Side-chain changes in a minibinder against a recombinase zinc beta ribbon protein

The target is a recombinase zinc beta ribbon domain-containing protein from Gammaproteobacteria, possibly a single domain of it: MIDAICTYANTRKTYSILVFQNLSDSEIEKYRQHLECPECGGQAYYRKRSVDGKAACFGSRYHAEGCNEGRSSPQKEREVRHAVEVNQILSEQHEVVFDFFAKESKVSDSNDTSRLKKDKPVSSGTTKSHSQSPTQVRKKVLGFEKALNSLLRGSNLAESESLIEIDEGYKYKAKNLFVKFSDAEAADSPKEAKPKMYWGTLSHSDTEIEWLNPADCDDVGIPIKRHKNSILKQFNIAEKRDLEGAGLILFGKCFWNAQKTRKIIELWNADRIYISVAED

The starting design is a 69-residue minibinder: MSRRRREAYEEAEEYFEYFLDYVANVPNPTEDDFLMFLEVYGITKEDGDFYRFLMEMFRAYEEELRRRR

In silico complex, binder last:
């Protein structure tokens, strides 16, 4: 996208990428959380010029079907495929196991060491055994990548009555579990906050990559400082631009800051997060 | 002690419990962990007695950790 609409302070000003990238840093930081696709109205992000010389651009992870600004790409096709797969899983099973470690490309490289820690027999997508259980059809497994890609495509996952099993025995209706950042409701304290799967698109991070800021709201902050090195290494984040337009899903708690002016979505476990870097 | 100052102390006690939860899985919490907690909650020197009481509680906690070594 080469144009975006800024809605900051109830305005509707169209910016070209050439004009926007030349705004002051404070103006960019303020306006970049209030961008929309000029055709479909999908919430949008700004990507700055990369360190290696890739041009600045606007984009959206939320383009409506048929939007001309939302051109087909390998990433979008993969997201659509995952949305179809998730819808099929939900239609076949009223109860689905969520596996935080399920990875499409690493099924054969499952962590053998993690299998020895607990009595939970089904804690991972590491079961490649072809054991024939005569009693039950095996539960389908949902992972972060498929869940996020499905949600980004606007699938029915966030509205589904299907039960999602998180860790041993904790079951949630999918519609109560998956919460877009713009829909987050903060508890008064972290003790009162119930864990949820918070998801959405990132606008940017702070300079030190210690706070992640959603693209579609400006009253949510996602602090990652205490897990920074693990997250940056796992998702190959080399610079702030890699987070601009990224999809994010995490299992965390939402609570108010002390002044009740900002919603904080906190991650307490470094393994309970997934980042889908924008491939544009 | 004024009512406002007492209320700030009671609020600081509540938030210090949130800090203990924040570091529940950190074996040896440091001042950096506490400063990070303050940043997450947006607590600064501009919060007056609330901030000062939290700092005093952290210093007492830090001393308790040293005694346990």
């Amino acid at each position: 996208m080469i144009d975006a609409i800024c809605t900051y302070a109830n305005t509707r000003k169209t910016y070209s990428i050439l004009v926007f990238q030349n705004l002051s840093d404070s103006e960019i930081e303020k306006y970049r959380q209030h961008l929309e696709c000029p055709e479909c109205g999908g919430q949008a992000y700004y990507r700055k010029r990369s360190v290696d010389g890739k041009a600045a651009c606007f984009g959206s992870r939320y383009h409506a079907e048929g939007c001309n600004e939302g051109r087909s790409s390998p990433q979008k096709e993969r997201e659509v495929r995952h949305a179809v797969e998730v819808n099929q899983i939900l239609s076949e099973q009223h109860e689905v196991v969520f596996d935080f470690f399920a990875k499409e490309s690493k099924v054969s490289d499952s962590n053998d060491t993690s299998r020895l820690k607990k009595d939970k027999p089904v804690s991972s997508g590491t079961t490649k055994s072809h054991s024939q259980s005569p009693t039950q059809v095996r539960k389908k497994v949902l992972g972060f990548e498929k869940a996020l890609n499905s949600l980004l495509r606007g699938s029915n996952l966030a509205e589904s009555e299907s039960l999602i099993e998180i860790d041993e025995g904790y079951k949630y209706k999918a519609k109560n579990l998956f919460v877009k950042f713009s829909d987050a409701e903060a508890a008064d304290s972290p003790k009162e906050a119930k864990p949820k799967m918070y998801w959405g698109t990132l606008s940017h991070s702070d300079t030190e990559i210690e706070w992640l800021n959603p693209a579609d709201c400006d009253d949510v902050g996602i602090p990652i400082k205490r897990h920074k090195n693990s997250i940056l290494k796992q998702f190959n984040i080399a610079e702030k631009r890699d987070l601009e337009g990224a999809g994010l899903i995490l299992f965390g708690k939402c609570f108010w800051n002390a002044q009740k002016t900002r919603k904080i979505i906190e991650l307490w476990n470094a393994d309970r997060i997934y980042i889908s870097v924008a491939e544009d | 002690m004024s009512r406002r100052r007492r209320e700030a102390y009671e609020e600081a006690e509540e938030y210090f419990e949130y800090f203990l939860d924040y570091v529940a899985n950190v074996p040896n919490p440091t001042e950096d962990d506490f400063l990070m907690f303050l940043e997450v909650y947006g607590i600064t020197k501009e919060d007056g007695d609330f901030y000062r009481f939290l700092m005093e509680m952290f210093r007492a906690y830090e001393e308790e950790l040293r005694r346990r070594r």

The site combines the target's strand residues W211, P223, F255, I264 and E266 with loops bearing S189, P190, K191, E210, K225, R226 and N257 to Q259. Below, residues numbered up to 69 belong to the binder and higher numbers to the target. The binder presents Y15, E17, Y18 and Y22 from helix 1, M36, E39, V40 and Y41 from helix 2, and G42, I43 and D47 from the following loop.

All structures and outcomes here come from computational prediction, not from an assay. Each mutant is made from, and compared with, the best design so far, called the template.

With Y15F/M36S, the binder is predicted to grip the target far worse. In the template, Y15 rests on A258, and M36 lies against K225 and R226. The mutant cannot be placed reliably on the target. Serine probably gives up the methionine's packing, although the lost tyrosine hydroxyl may also matter.

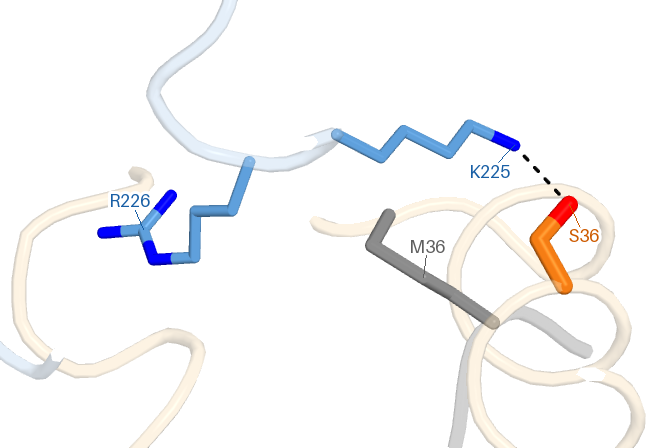
M36S beside target K225 and R226, with the old side chain gray, the new one orange and target residues blue. The close-ups each come from a single predicted structure, whose polar contacts are dashed; some don't hold up in repeat predictions, and the text doesn't count them.

Versus the template, Y18I/V23Y is predicted to bind far worse. Y18 covers S189 and P190, whereas V23 has no lasting contact, and no dependable complex emerges for the mutant. Branched isoleucine may be a poor substitute for a ring against proline, or the added bulk at 23 may not fit.

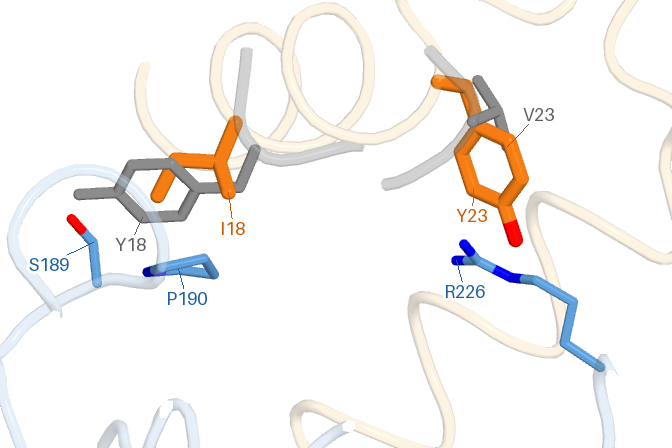
Y18I/V23Y with target S189, P190 and R226.

In the Y22E/E39D mutant, the binder's modelled hold on the target is stronger. Y22 lay against R226 and E266, with a backbone hydrogen bond to R226. E22 instead forms a salt bridge with that arginine, despite the negative E266 nearby. D39 stays near E210, keeps the hydrogen bond to W211 and now also presses against that tryptophan. Elsewhere, K191 gains packing from Y18 and a salt bridge from D21. Charge pairing and a closer fit may both help, but neither change can take the credit alone. This mutant becomes the template.

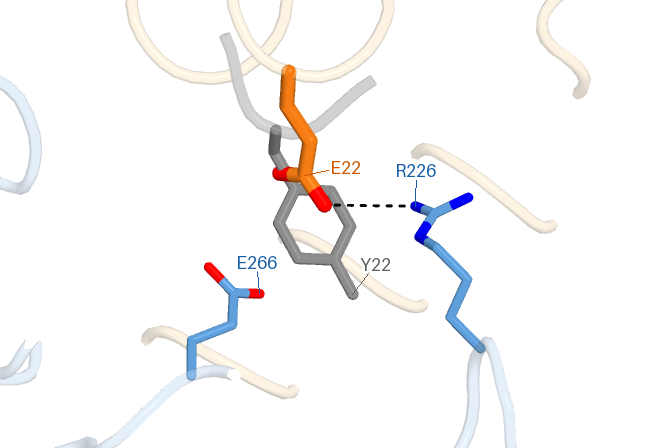
Y22E with target R226 and E266.

With D39N, the predicted grip is far worse. Asparagine is about the size of aspartate, can still form hydrogen bonds and removes a like charge near E210, yet the binder's placement becomes uncertain. The contacts do not explain this, though the bond to W211 may favor a carboxylate.

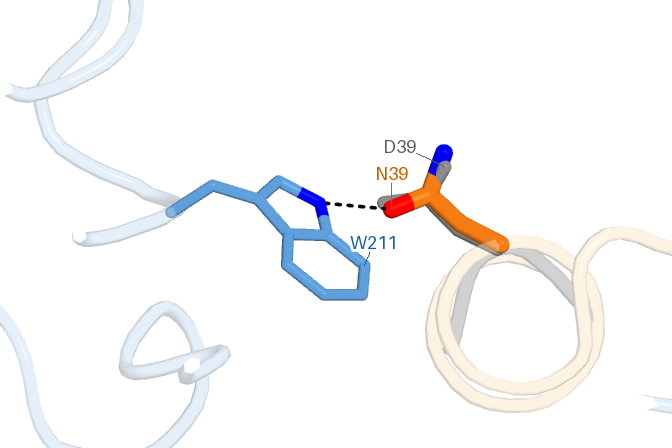
D39N with target W211.

Compared with the template, D47M is expected to bind better. The loop aspartate's hydrogen bond to Q259 gives way to methionine packing against the same residue, and G42 loses its backbone hydrogen bond there. Exposed hydrogen bonds compete with water, so covering the glutamine may be worth more. M47 is carried forward.

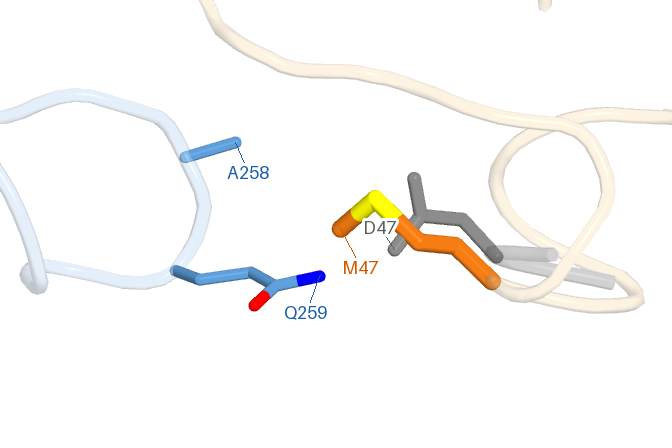
D47M with target A258 and Q259.

In the E22F mutant, the computed hold is far weaker. In this template's model, E22 sits near the like-charged E266 and shows no steady bridge to R226, so removing its charge might seem helpful. The mutant, however, finds no reliable binding position. The acid may still contribute through a looser attraction to R226.

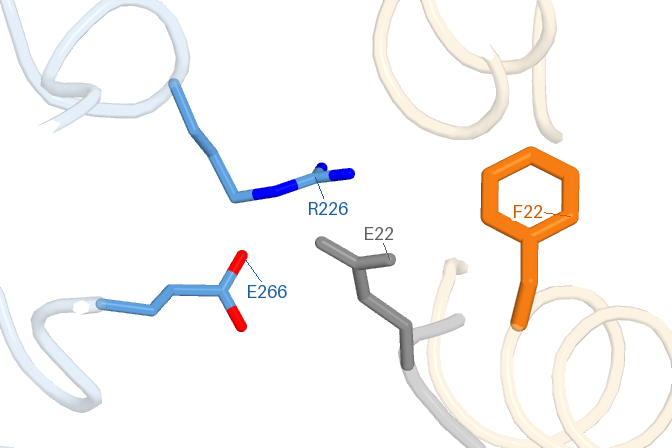
E22F laid onto the template's pose, with target R226 and E266.

With D33Q, the binder is predicted to grip far less well. D33, on helix 2, forms a salt bridge with R226, while Q33 makes no lasting target contact. Because this is a single change, it points fairly directly to the value of a negative charge facing that arginine.

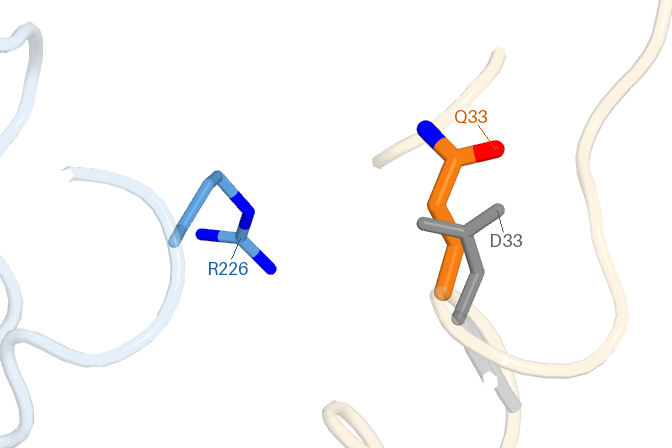
D33Q with target R226.

Versus the template, D33I/V40A is computed to bind far worse. Isoleucine cannot form the bridge to R226, and alanine shortens the valine that meets P223 and F255. The model yields no trustworthy complex. Losing D33 is already costly by itself, so the share due to V40A is unknown.

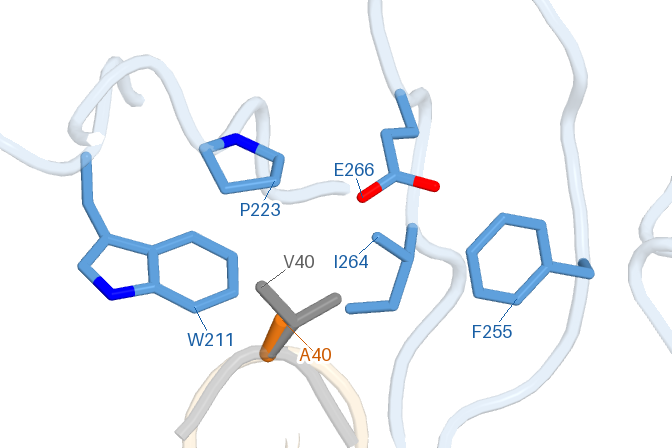
V40A laid onto the template's pose, with target W211, P223, F255, I264 and E266.

In the Y15M/E22Y mutant, the predicted hold is weaker. M15 still touches A258, and Y22 recovers its original contacts with R226 and E266. Y41 gains packing against N257, but Y18 loses K191, and the bridge from D33 to R226 disappears. Tyrosine may engage the arginine at the expense of charge pairing, although Y15M could share the blame.

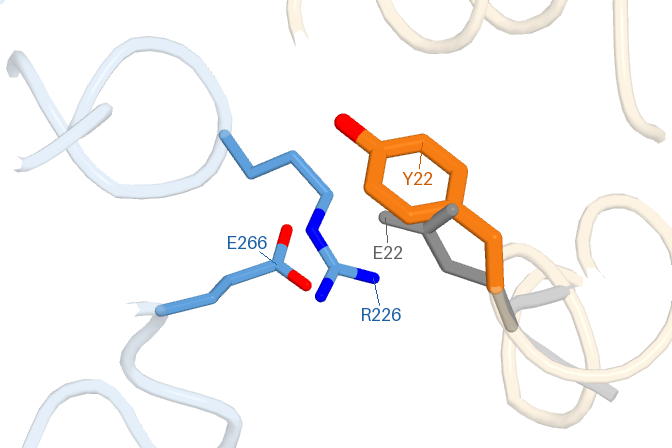
E22Y with target R226 and E266.

With D39M, the modelled grip is far worse. Methionine offers packing but is a poor replacement for aspartate's hydrogen bond to W211, and the binder has no well-defined placement. Together with D39N, this suggests that the position prefers an acid even with E210 nearby.

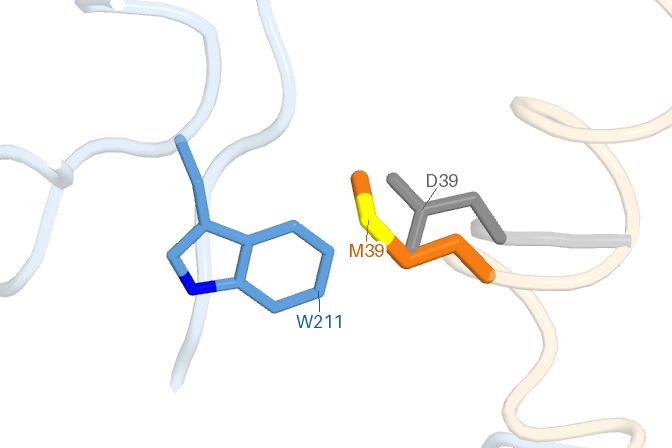
D39M with target W211.

Relative to the template, Y18F/E22N is predicted to bind far worse. The changes remove the hydroxyl from Y18, which lies across S189, P190 and K191, and the charge from position 22. The resulting complex is too uncertain to interpret. The outcome fits a preference for glutamate at 22, but leaves open whether the hydroxyl matters.

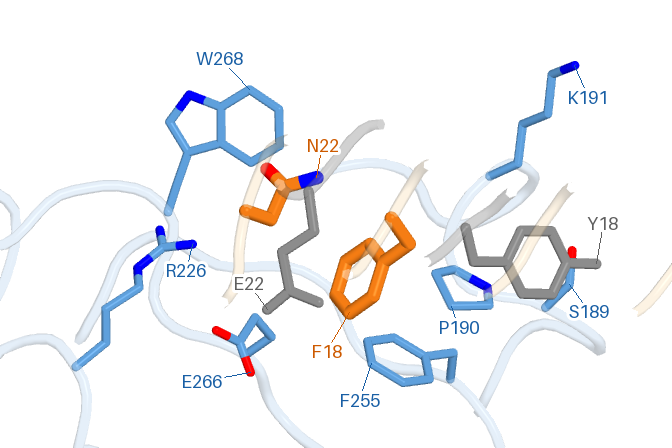
Y18F/E22N with nearby target residues, including S189, P190, K191, R226 and E266.

In the M36F mutant, the computed hold is stronger. Methionine lay along K225 and R226, whereas phenylalanine meets W211, P223 and K225. V40 now also touches W211, D32 gains a salt bridge with K225, and D39 is no longer close to E210. The ring probably suits the nonpolar surface of tryptophan and proline, seating helix 2 more snugly. F36 joins the template.

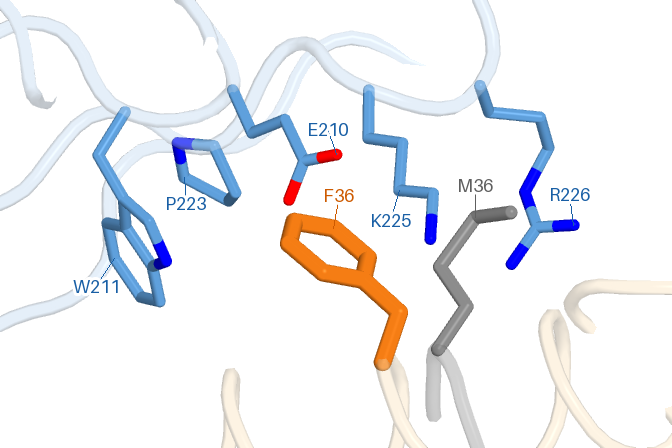
M36F with target E210, W211, P223, K225 and R226.

With Y15R/E22F, the binder is expected to grip far worse. Y15's contact with A258 and E22's bridge to R226, present in this template, both vanish, and neither new side chain finds a steady partner. Y18 trades S189 and K191 for A258, while G42 regains its bond to Q259, suggesting that the binder shifts. E22F was damaging alone, so the effect of Y15R is unclear.

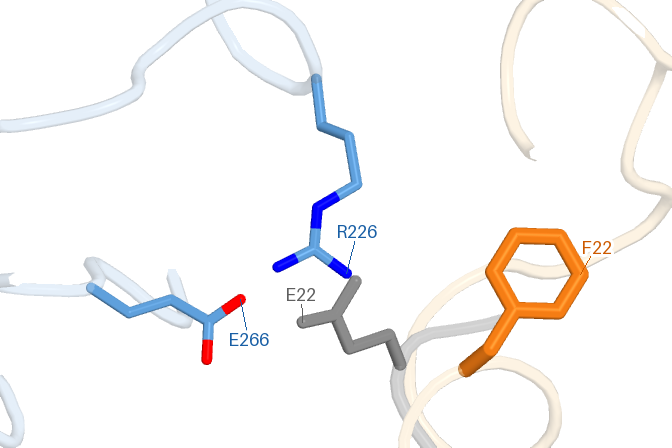
E22F with target R226 and E266.

Versus the template, Y18D is predicted to bind far worse. Aspartate forms a salt bridge with K191 but surrenders the tyrosine's packing across S189, P190 and K191. A charge pair with a flexible lysine apparently cannot replace a broad ring covering this loop.

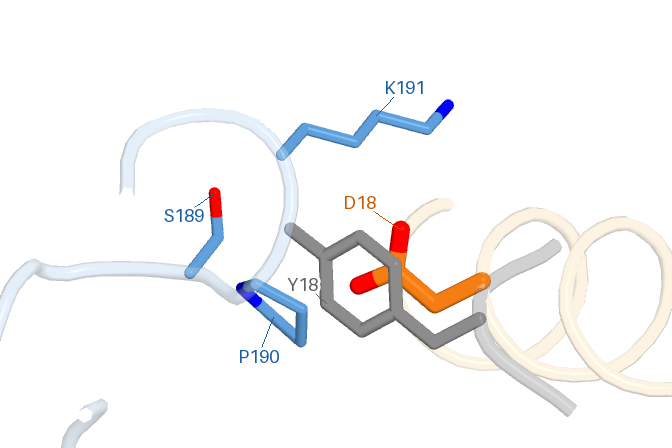
Y18D with target S189, P190 and K191.

In the D32S/F36L mutant, the modelled hold is far weaker. S32 loses the bridge to K225. L36 lies against K225 and R226, much as methionine did, and neither it nor V40 reaches W211. A bridge from D21 to K191 does not compensate. The lost charge and the lost ring may both contribute.

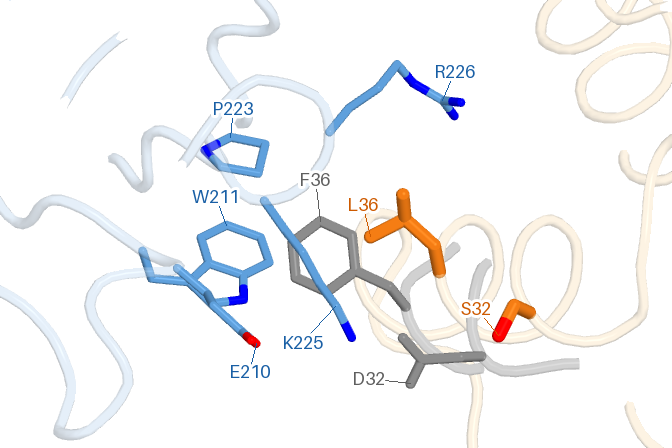
D32S/F36L with target E210, W211, P223, K225 and R226.

The best design carries Y22E/M36F/E39D/D47M, has a confidently modelled interface and is predicted to bind far better than the starting design: MSRRRREAYEEAEEYFEYFLDEVANVPNPTEDDFLFFLDVYGITKEMGDFYRFLMEMFRAYEEELRRRR

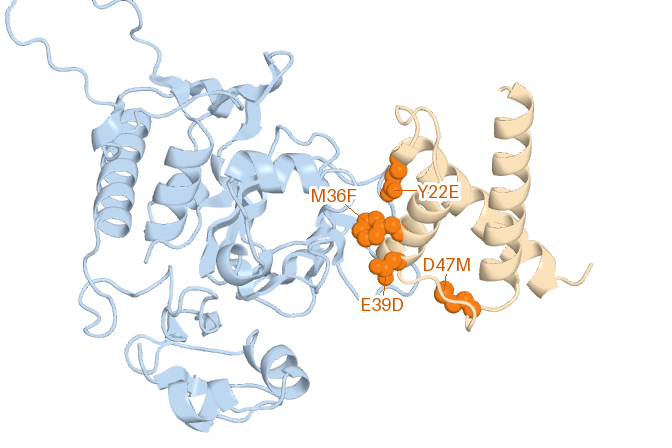
The final complex, with the target pale blue, the binder pale orange and the side chains of Y22E/M36F/E39D/D47M as orange spheres.

The predictions favor a binder that covers the target's nonpolar surface and places acids beside its basic residues. On helix 2, that means an aromatic ring at 36 against W211 and P223, with V40 alongside, and an acid at 39 to bond with W211. Acids at 22 and 33 face R226, and D32 pairs with K225, although D32 and V40 are never changed alone. Among the contacts with the target's loops, tyrosine is favored at 18 over S189 to K191, and methionine at 47 against Q259. Y15, E17, Y41 and I43 complete the interface, but their individual worth is untested.

The changes to avoid, by the same predictions, are neutral replacements at 22, 33 or 39, even where they remove an apparent repulsion, and the trade of the ring at 18 for a salt bridge. Smaller, nonaromatic side chains at 36 also appear unfavorable.